Interviewer: The target is a DUF4440 domain-containing protein from Chloroflexota: MTTPSDPIRAAREAFNRAIAEKDARRIRPLLAPSYHLITGRSDQFHGADEEEIRWAKLFIEDPSAVYRRTPREIAANETWGIAEELGDWQGKYSINGELVRASGVYAAKWQRTQNGNWVLQAEIFTTINFDEACIPPDPI

The starting minibinder is: SIPNLAQFVEDQLPAIEVMEPDDAVRALLGLMDVIEENDPDDEDAFDALQSVFARYDRALRAR

Computed backbone of the complex, before any changes:
């Protein structure tokens, strides 16, 4: 039996897996073309193609970087094909060879495509916790 | 109608500034929806949203 949020949870897990496997090409199909992002450093970014490029660049420049998003709540409206996600995120990355960590909360909006797949329209991340000398994670 | 989206977004700062993180990210996402529904090409409105978020994020880290 499938609940309304199951395909959205699967898409989020696919995003997490793509990050863990350093495969930006698997991130792109999870994003709406007009995808909009506001990061925990107050940067904003727009466009799914641009976002794939930013992830690909990160994977090359910092191979140790890992980010994970864990949904706490997903509210889906199957009739309108929209959903809202709220959850927690964690990031780990290197600065000058030193591992740093950050975490916080996020909200995301999903939309269902004409093919029935769910894609991210927007994401907003806050940084709540970080190492004493840590700078908030890259704008992802 | 919302004739000045950027000002409308900035007007939400006092309420957002005192929100718990869960509520704040929901409110900010809702403001992004308002901009998209009214004028998705309004760069000033998105910049205002970024500014409101920056104020909230700084206040949160200062707590």
């Amino acid at each position: 039996m499938t609940t309304p949020s199951d395909p959205i949870r699967a898409a989020r897990e696919a995003f997490n897996r793509a990050i863990a496997e350093k495969d930006a090409r698997r991130i792109r199909p999870l994003l709406a073309p007009s995808y909009h992002l506001i990061t925990g450093r107050s940067d904003q970014f727009h466009g799914a193609d641009e976002e794939e490029i930013r992830w690909a660049k990160l994977f090359i420049e910092d191979p140790s970087a890992v980010y994970r998003r864990t949904p706490r709540e997903i509210a889906a409206n199957e009739t309108w094909g929209i959903a809202e996600e709220l959850g927690d995120w964690q990031g780990k990355y290197s600065i000058n060879g030193e591992l740093v960590r950050a975490s916080g909360v996020y909200a995301a909006k999903w939309q269902r495509t004409q093919n029935g797949n769910w894609v991210l329209q927007a994401e907003i991340f806050t940084t709540i916790n970080f190492d004493e000398a840590c700078i908030p994670p890259d704008p992802i | 109608s919302i004739p000045n989206l950027a000002q409308f977004v900035e007007d939400q700062l006092p309420a957002i500034e005192v929100m718990e993180p869960d509520d704040a990210v929901r409110a900010l996402l809702g403001l992004m929806d308002v901009i998209e529904e009214n004028d998705p090409d309004d760069e000033d409105a998105f910049d205002a949203l970024q500014s409101v978020f920056a104020r909230y994020d700084r206040a949160l880290r200062a707590r």

Designer: All structures and binding effects here come from computation, not measurement.

Interviewer: The first round pairs R26E with L29Q in the binder's second helix. Arg26 forms a salt bridge with target Glu73 and rests on Leu86, while Leu29 lies against target Ala107, Ala108, Lys109, Ala122 and Ile124. How does predicted affinity change?

Designer: It falls sharply, and no reliable bound arrangement emerges. Glutamate may repel target Glu73, and glutamine may suit the greasy patch poorly, but their effects can't be separated.

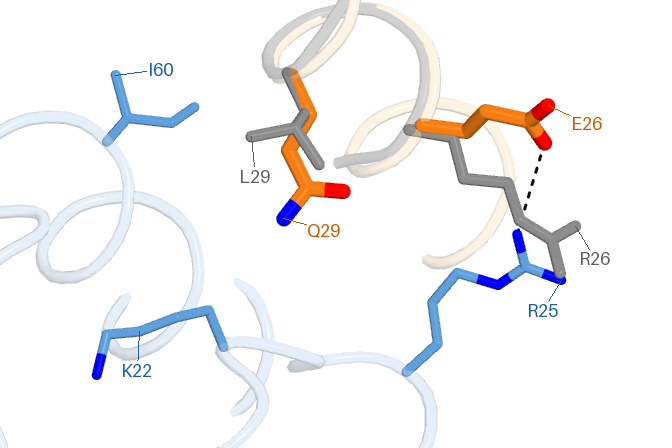
R26E and L29Q, with the old binder overlaid on the new pose, showing old side chains in gray, new ones in orange, and target Lys22, Arg25 and Ile60 in blue. Each close-up shows one of several predicted models, with close polar atoms joined by dashes; a bond that most other predictions lack is treated as absent in the text.

Interviewer: M32T changes a second-helix methionine that lies against target His36, Ile38 and Ile124. What is the predicted consequence?

Designer: Improvement. This variant becomes the current lead. Thr32 only grazes target His36, Ala122 and Ile124. Binder Val25 gains contact with Ile124, and target Gln44 trades hydrogen bonds with binder Asp47 and Gln50 for one with the backbone of Phe46. Perhaps the shorter side chain lets the helices settle differently.

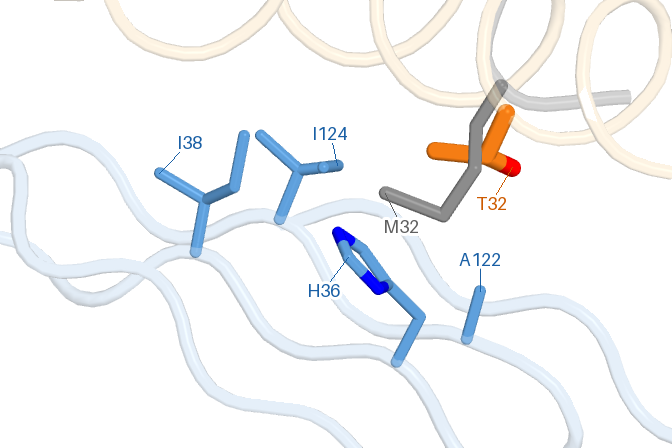
M32T beside target His36, Ile38, Ala122 and Ile124.

Interviewer: Next come P21V and L49S. Pro21, in the second helix, contacts target Ile128, and Leu49, in the third, contacts target Ile38. Which way do they push predicted binding?

Designer: Steeply downward. Val21 reaches target Val105 as well as Ile128, but Ser49 only brushes Ile38 and Gln44, and binder Val25 loses target Tyr106 and Ile124. Uncovering hydrophobic Ile38 could be costly, though losing the rigid proline may matter too.

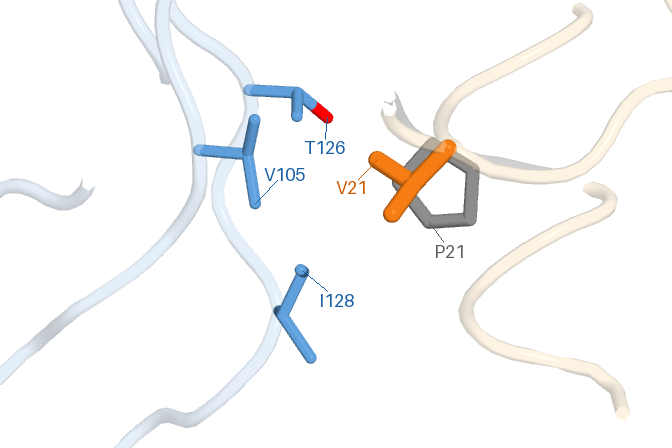
P21V beside target Val105, Thr126 and Ile128.

Interviewer: L29F puts an aromatic ring where leucine meets the target patch around Ala107 and Ile124. Does it sacrifice binding strength?

Designer: Yes, a great deal, by prediction. Phe29 keeps most of the patch but loses Ala107. Binder Val25 loses target Tyr106 and Ile124, and Gln50 loses target Gln44, although binder Leu60 and Arg61 pick up Ile128 and Phe130. The ring is probably too bulky, shifting the binder.

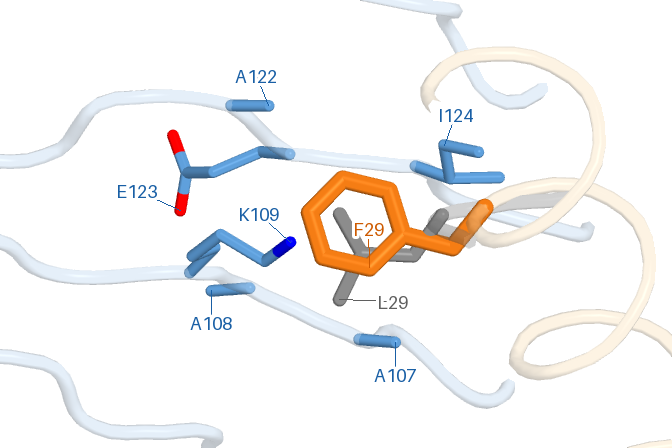
L29F among target Ala107, Ala108, Lys109, Ala122 and Ile124.

Interviewer: D57L replaces a third-helix aspartate that just skims target Ser42 and Thr127. What happens to predicted affinity?

Designer: It drops greatly, with no dependable placement of the binder. Leucine cannot hydrogen-bond, so it likely suits these hydroxyl-bearing neighbours poorly.

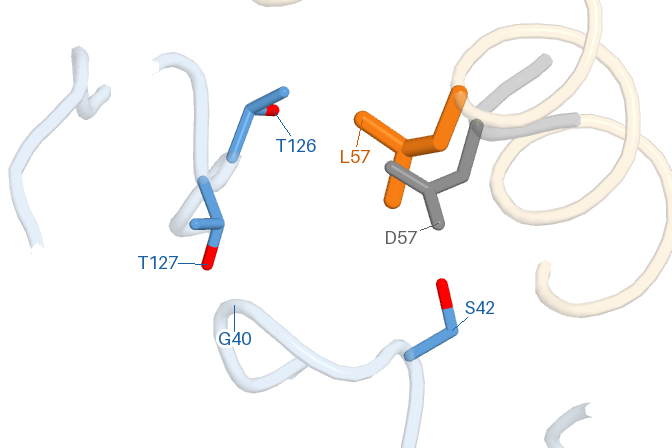
D57L near target Gly40, Ser42, Thr126 and Thr127.

Interviewer: Now D22L with L49H. Second-helix Asp22 forms a salt bridge with target Arg72 and touches Leu86, while Leu49 covers target Ile38. Your prediction?

Designer: Decline. It is a large one, and the binder's position becomes uncertain. Either the missing charge pair or a more polar residue against Ile38 could be responsible.

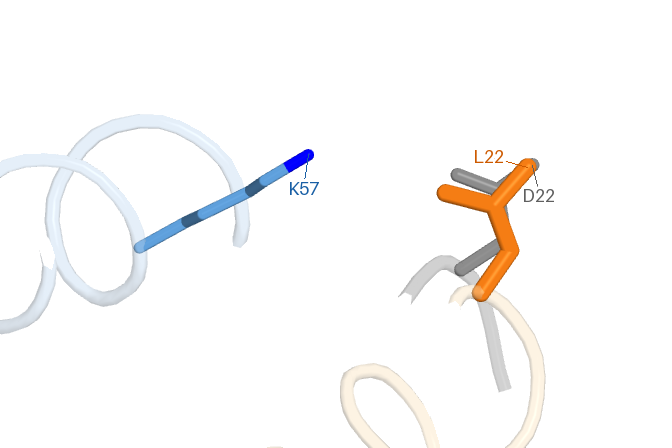
D22L, with the old binder overlaid on the new pose, and target Lys57.

Interviewer: L29E comes with D47E. Leu29 sits on the target's Ala107 patch, and third-helix Asp47 hardly reaches target Gln44. Where does modelled binding go?

Designer: Far down, without a trustworthy complex. I suspect the cost of burying a charge at position 29, since D47E is chemically mild, but neither mutation appears alone.

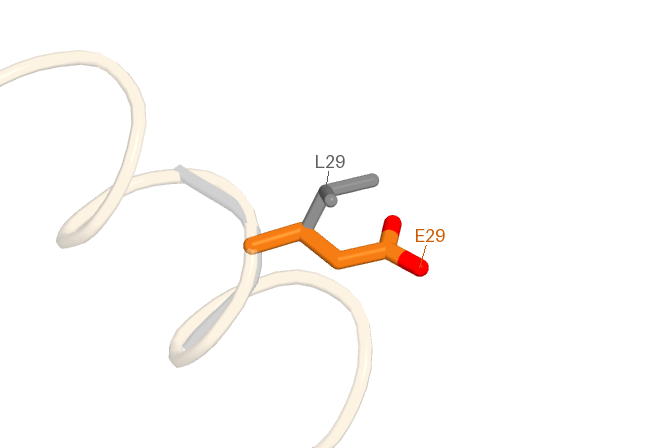
L29E, with the old binder overlaid on the new pose and no target residue near enough to draw.

Interviewer: R26Y and L49V change the arginine paired with target Glu73 and the leucine on target Ile38. Is strength sacrificed?

Designer: Yes, predicted strength suffers heavily, and no clear binding mode appears. Tyrosine cannot keep the salt bridge, and valine may be too short for Ile38. Either or both could matter.

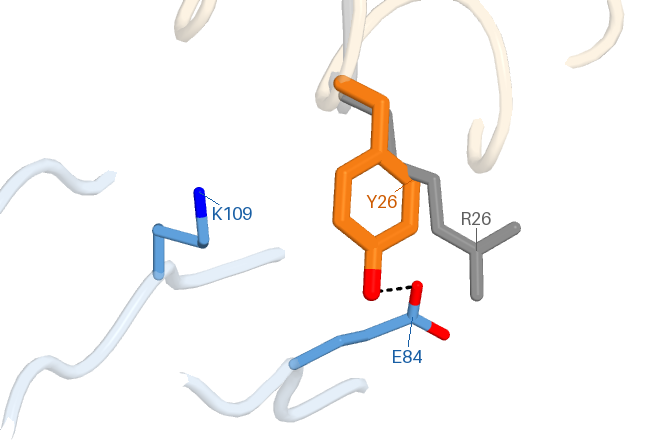
R26Y, with the old binder overlaid on the new pose, and target Glu84 and Lys109.

Interviewer: R58I replaces a third-helix arginine that has no consistent contact with the target. How does predicted affinity respond?

Designer: It plunges, and the binder cannot be placed with confidence. The contacts don't explain this. Arginine might help stabilize the binder's own helix.

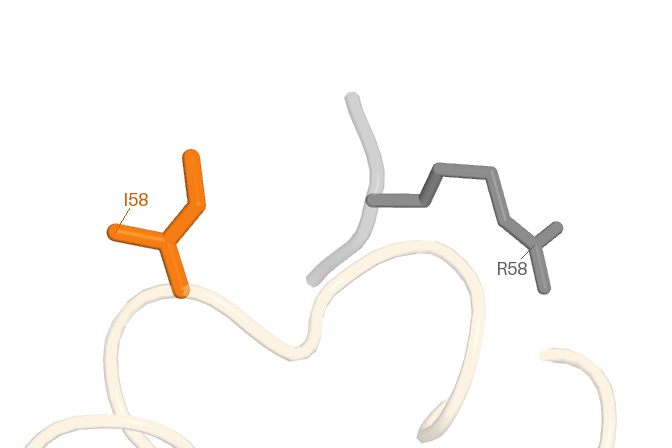
R58I, with the old binder overlaid on the new pose and no target residue within drawing range.

Interviewer: Take D22V with R61V. Asp22 pairs with target Arg72, while third-helix Arg61 has no stable target partner in the current lead. The predicted effect?

Designer: Decline, and a steep one. Val22 rests on target Leu86 and Val105, and Val61 stays unengaged. Binder Glu36 and Asp57 gain hydrogen bonds to target Gln121 and Thr126, respectively. The lost salt bridge may outweigh those gains, though R61V could contribute.

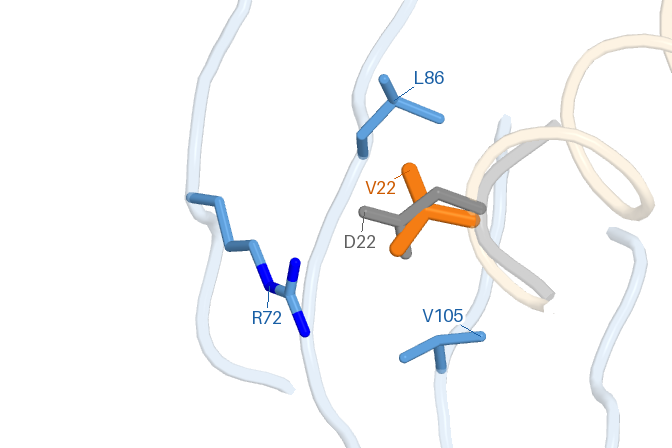
D22V beside target Arg72, Leu86 and Val105.

Interviewer: D57E lengthens the aspartate that skims target Ser42 and Thr127. In which direction does predicted binding move?

Designer: It stays about level, so the current lead keeps Asp57. Glu57 lies against target Thr126 and hydrogen-bonds to it, to Ser42 and to the backbone of Thr127. Those bonds may only repay the cost of immobilizing a longer side chain. Given the leucine result, this spot seems to prefer a polar group.

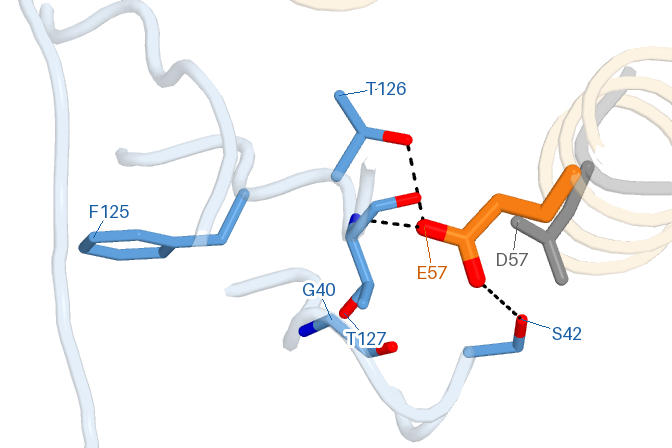
D57E near target Gly40, Ser42, Phe125, Thr126 and Thr127.

Interviewer: L49R changes only the leucine on target Ile38. Does it cost binding strength?

Designer: Yes, the predicted loss is large, with no convincing docked structure. A long, charged side chain probably fits badly against isoleucine. Serine, histidine and valine also appear here in much poorer variants, though always with another mutation.

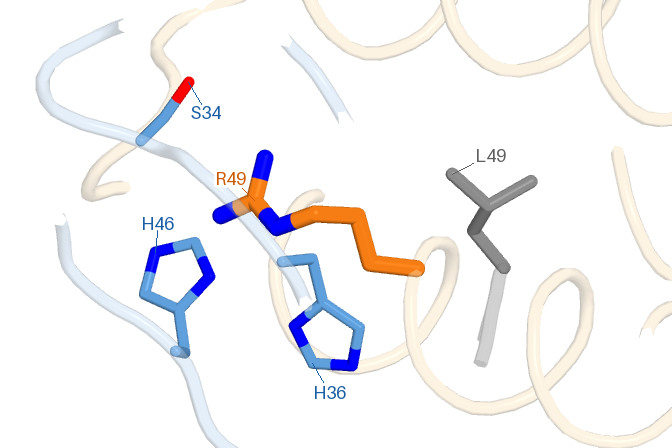
L49R, with the old binder overlaid on the new pose, and target Ser34, His36 and His46.

Interviewer: Consider V25F with F53A. Second-helix Val25 contacts target Val105, Tyr106, Ala107, Ile124 and Thr126. Third-helix Phe53 contacts target Ile38, Ser42, Ile124, Phe125 and Thr126. Describe the change in predicted affinity.

Designer: It falls a long way. Phe25 loses Tyr106, and Ala53 retains only Ile38. Despite some new contacts elsewhere, binder Pro21 leaves target Ile128, Leu29 leaves target Ala122 and Ile124, and Asp22 approaches the target's like-charged Glu73. Crowding at one position and a gap at the other may both contribute.

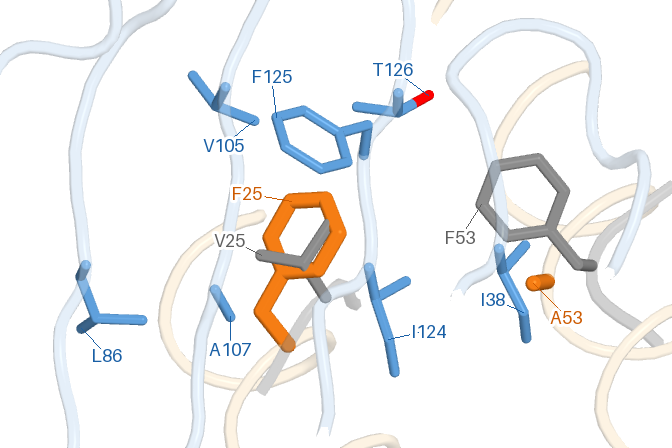
V25F and F53A among target Ile38, Val105, Ala107, Ile124, Phe125 and Thr126.

Interviewer: V25Y alone replaces that valine, nestled by target Val105 and Thr126. A verdict on the prediction?

Designer: Decline. Again it is large. Tyr25 holds only target Val105 and Ala107. Binder Arg26 gains a salt bridge to target Glu84, but Pro21 again leaves Ile128, and Asp22 again nears Glu73. Seeing those shifts with both aromatic replacements suggests that position 25 lacks room for a ring.

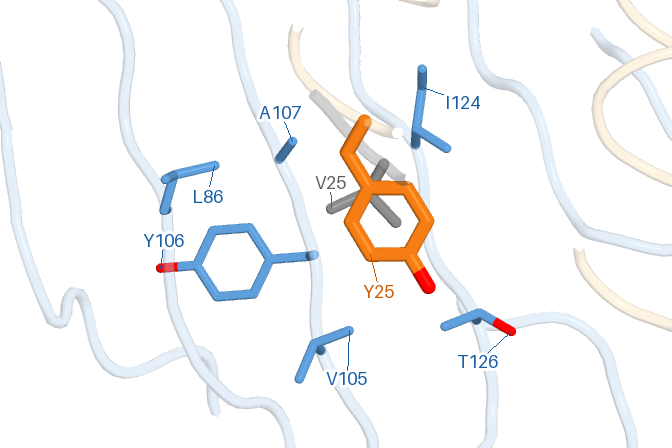
V25Y among target Leu86, Val105, Tyr106, Ala107, Ile124 and Thr126.

Interviewer: L28K is paired with F46H. Second-helix Leu28 touches target Ile124. Third-helix Phe46 rests on target His36, and its backbone hydrogen-bonds to Gln44. Which way does expected binding shift?

Designer: Sharply downward, leaving the bound arrangement unresolved. Both mutations make hydrophobic contact residues more polar, which plausibly weakens packing, but I can't apportion the loss.

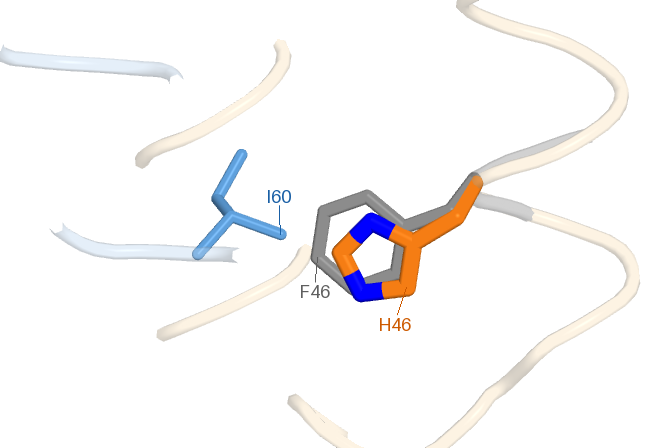
F46H, with the old binder overlaid on the new pose, and target Ile60.

Interviewer: L29V and F53K change the leucine on the target's Ala107 patch and the phenylalanine spanning target Ile38, Ser42 and Ile124 through Thr126. Do they sacrifice strength?

Designer: No, predicted strength improves, and this becomes the current lead. Val29 keeps the patch except for Ala122, while binder Val25 loses Ile124. Lys53 still lies against target Ile38, Ser42, Ile124 and Thr126, and adds hydrogen bonds to Ser42 and the backbones of Thr39, Gly40 and Phe125. Its hydrocarbon stem probably stands in for the ring while its amino group reaches oxygen atoms. Still, neither mutation can take the credit alone.

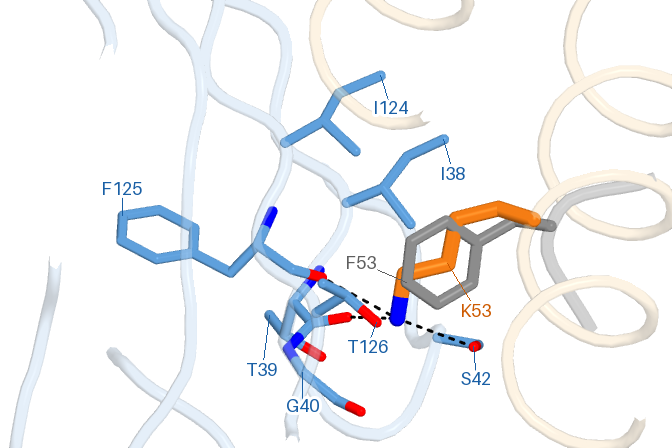
F53K among target Ile38, Thr39, Gly40, Ser42, Ile124, Phe125 and Thr126.

Interviewer: Which design ranks best overall?

Designer: The one carrying L29V, M32T and F53K. Its interface is confidently modelled, and it is predicted to bind far better than the start: SIPNLAQFVEDQLPAIEVMEPDDAVRALVGLTDVIEENDPDDEDAFDALQSVKARYDRALRAR

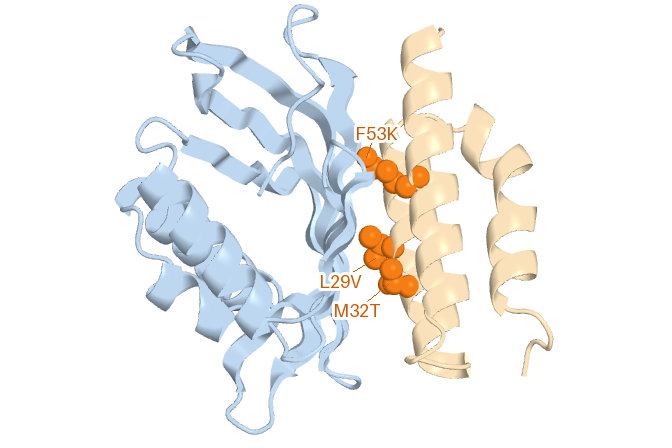
The final complex, with the target pale blue, the binder pale orange and side chains that differ from the start as orange spheres.

Interviewer: What does this target want from a binder?

Designer: The predictions favor two helices laying closely fitted hydrophobic side chains across the target's strands. That means compact Val25 and Val29 near target Ala107, Leu28 on Ile124, Leu49 on Ile38, Phe46 on His36 and Pro21 on Ile128, with threonine preferred over methionine at binder position 32.

Around that core, they favor binder Asp22, Arg26 and Asp33 pairing with target Arg72, Glu73 and Lys109, respectively. Near target Ser42 and Thr126, they favor an acidic residue at binder position 57 and lysine at 53, at least alongside Val29. They argue against aromatic rings at 25 or 29, charges at the hydrophobic contacts and broken salt bridges, and against assuming that a residue without target contacts, such as binder Arg58, is free to change.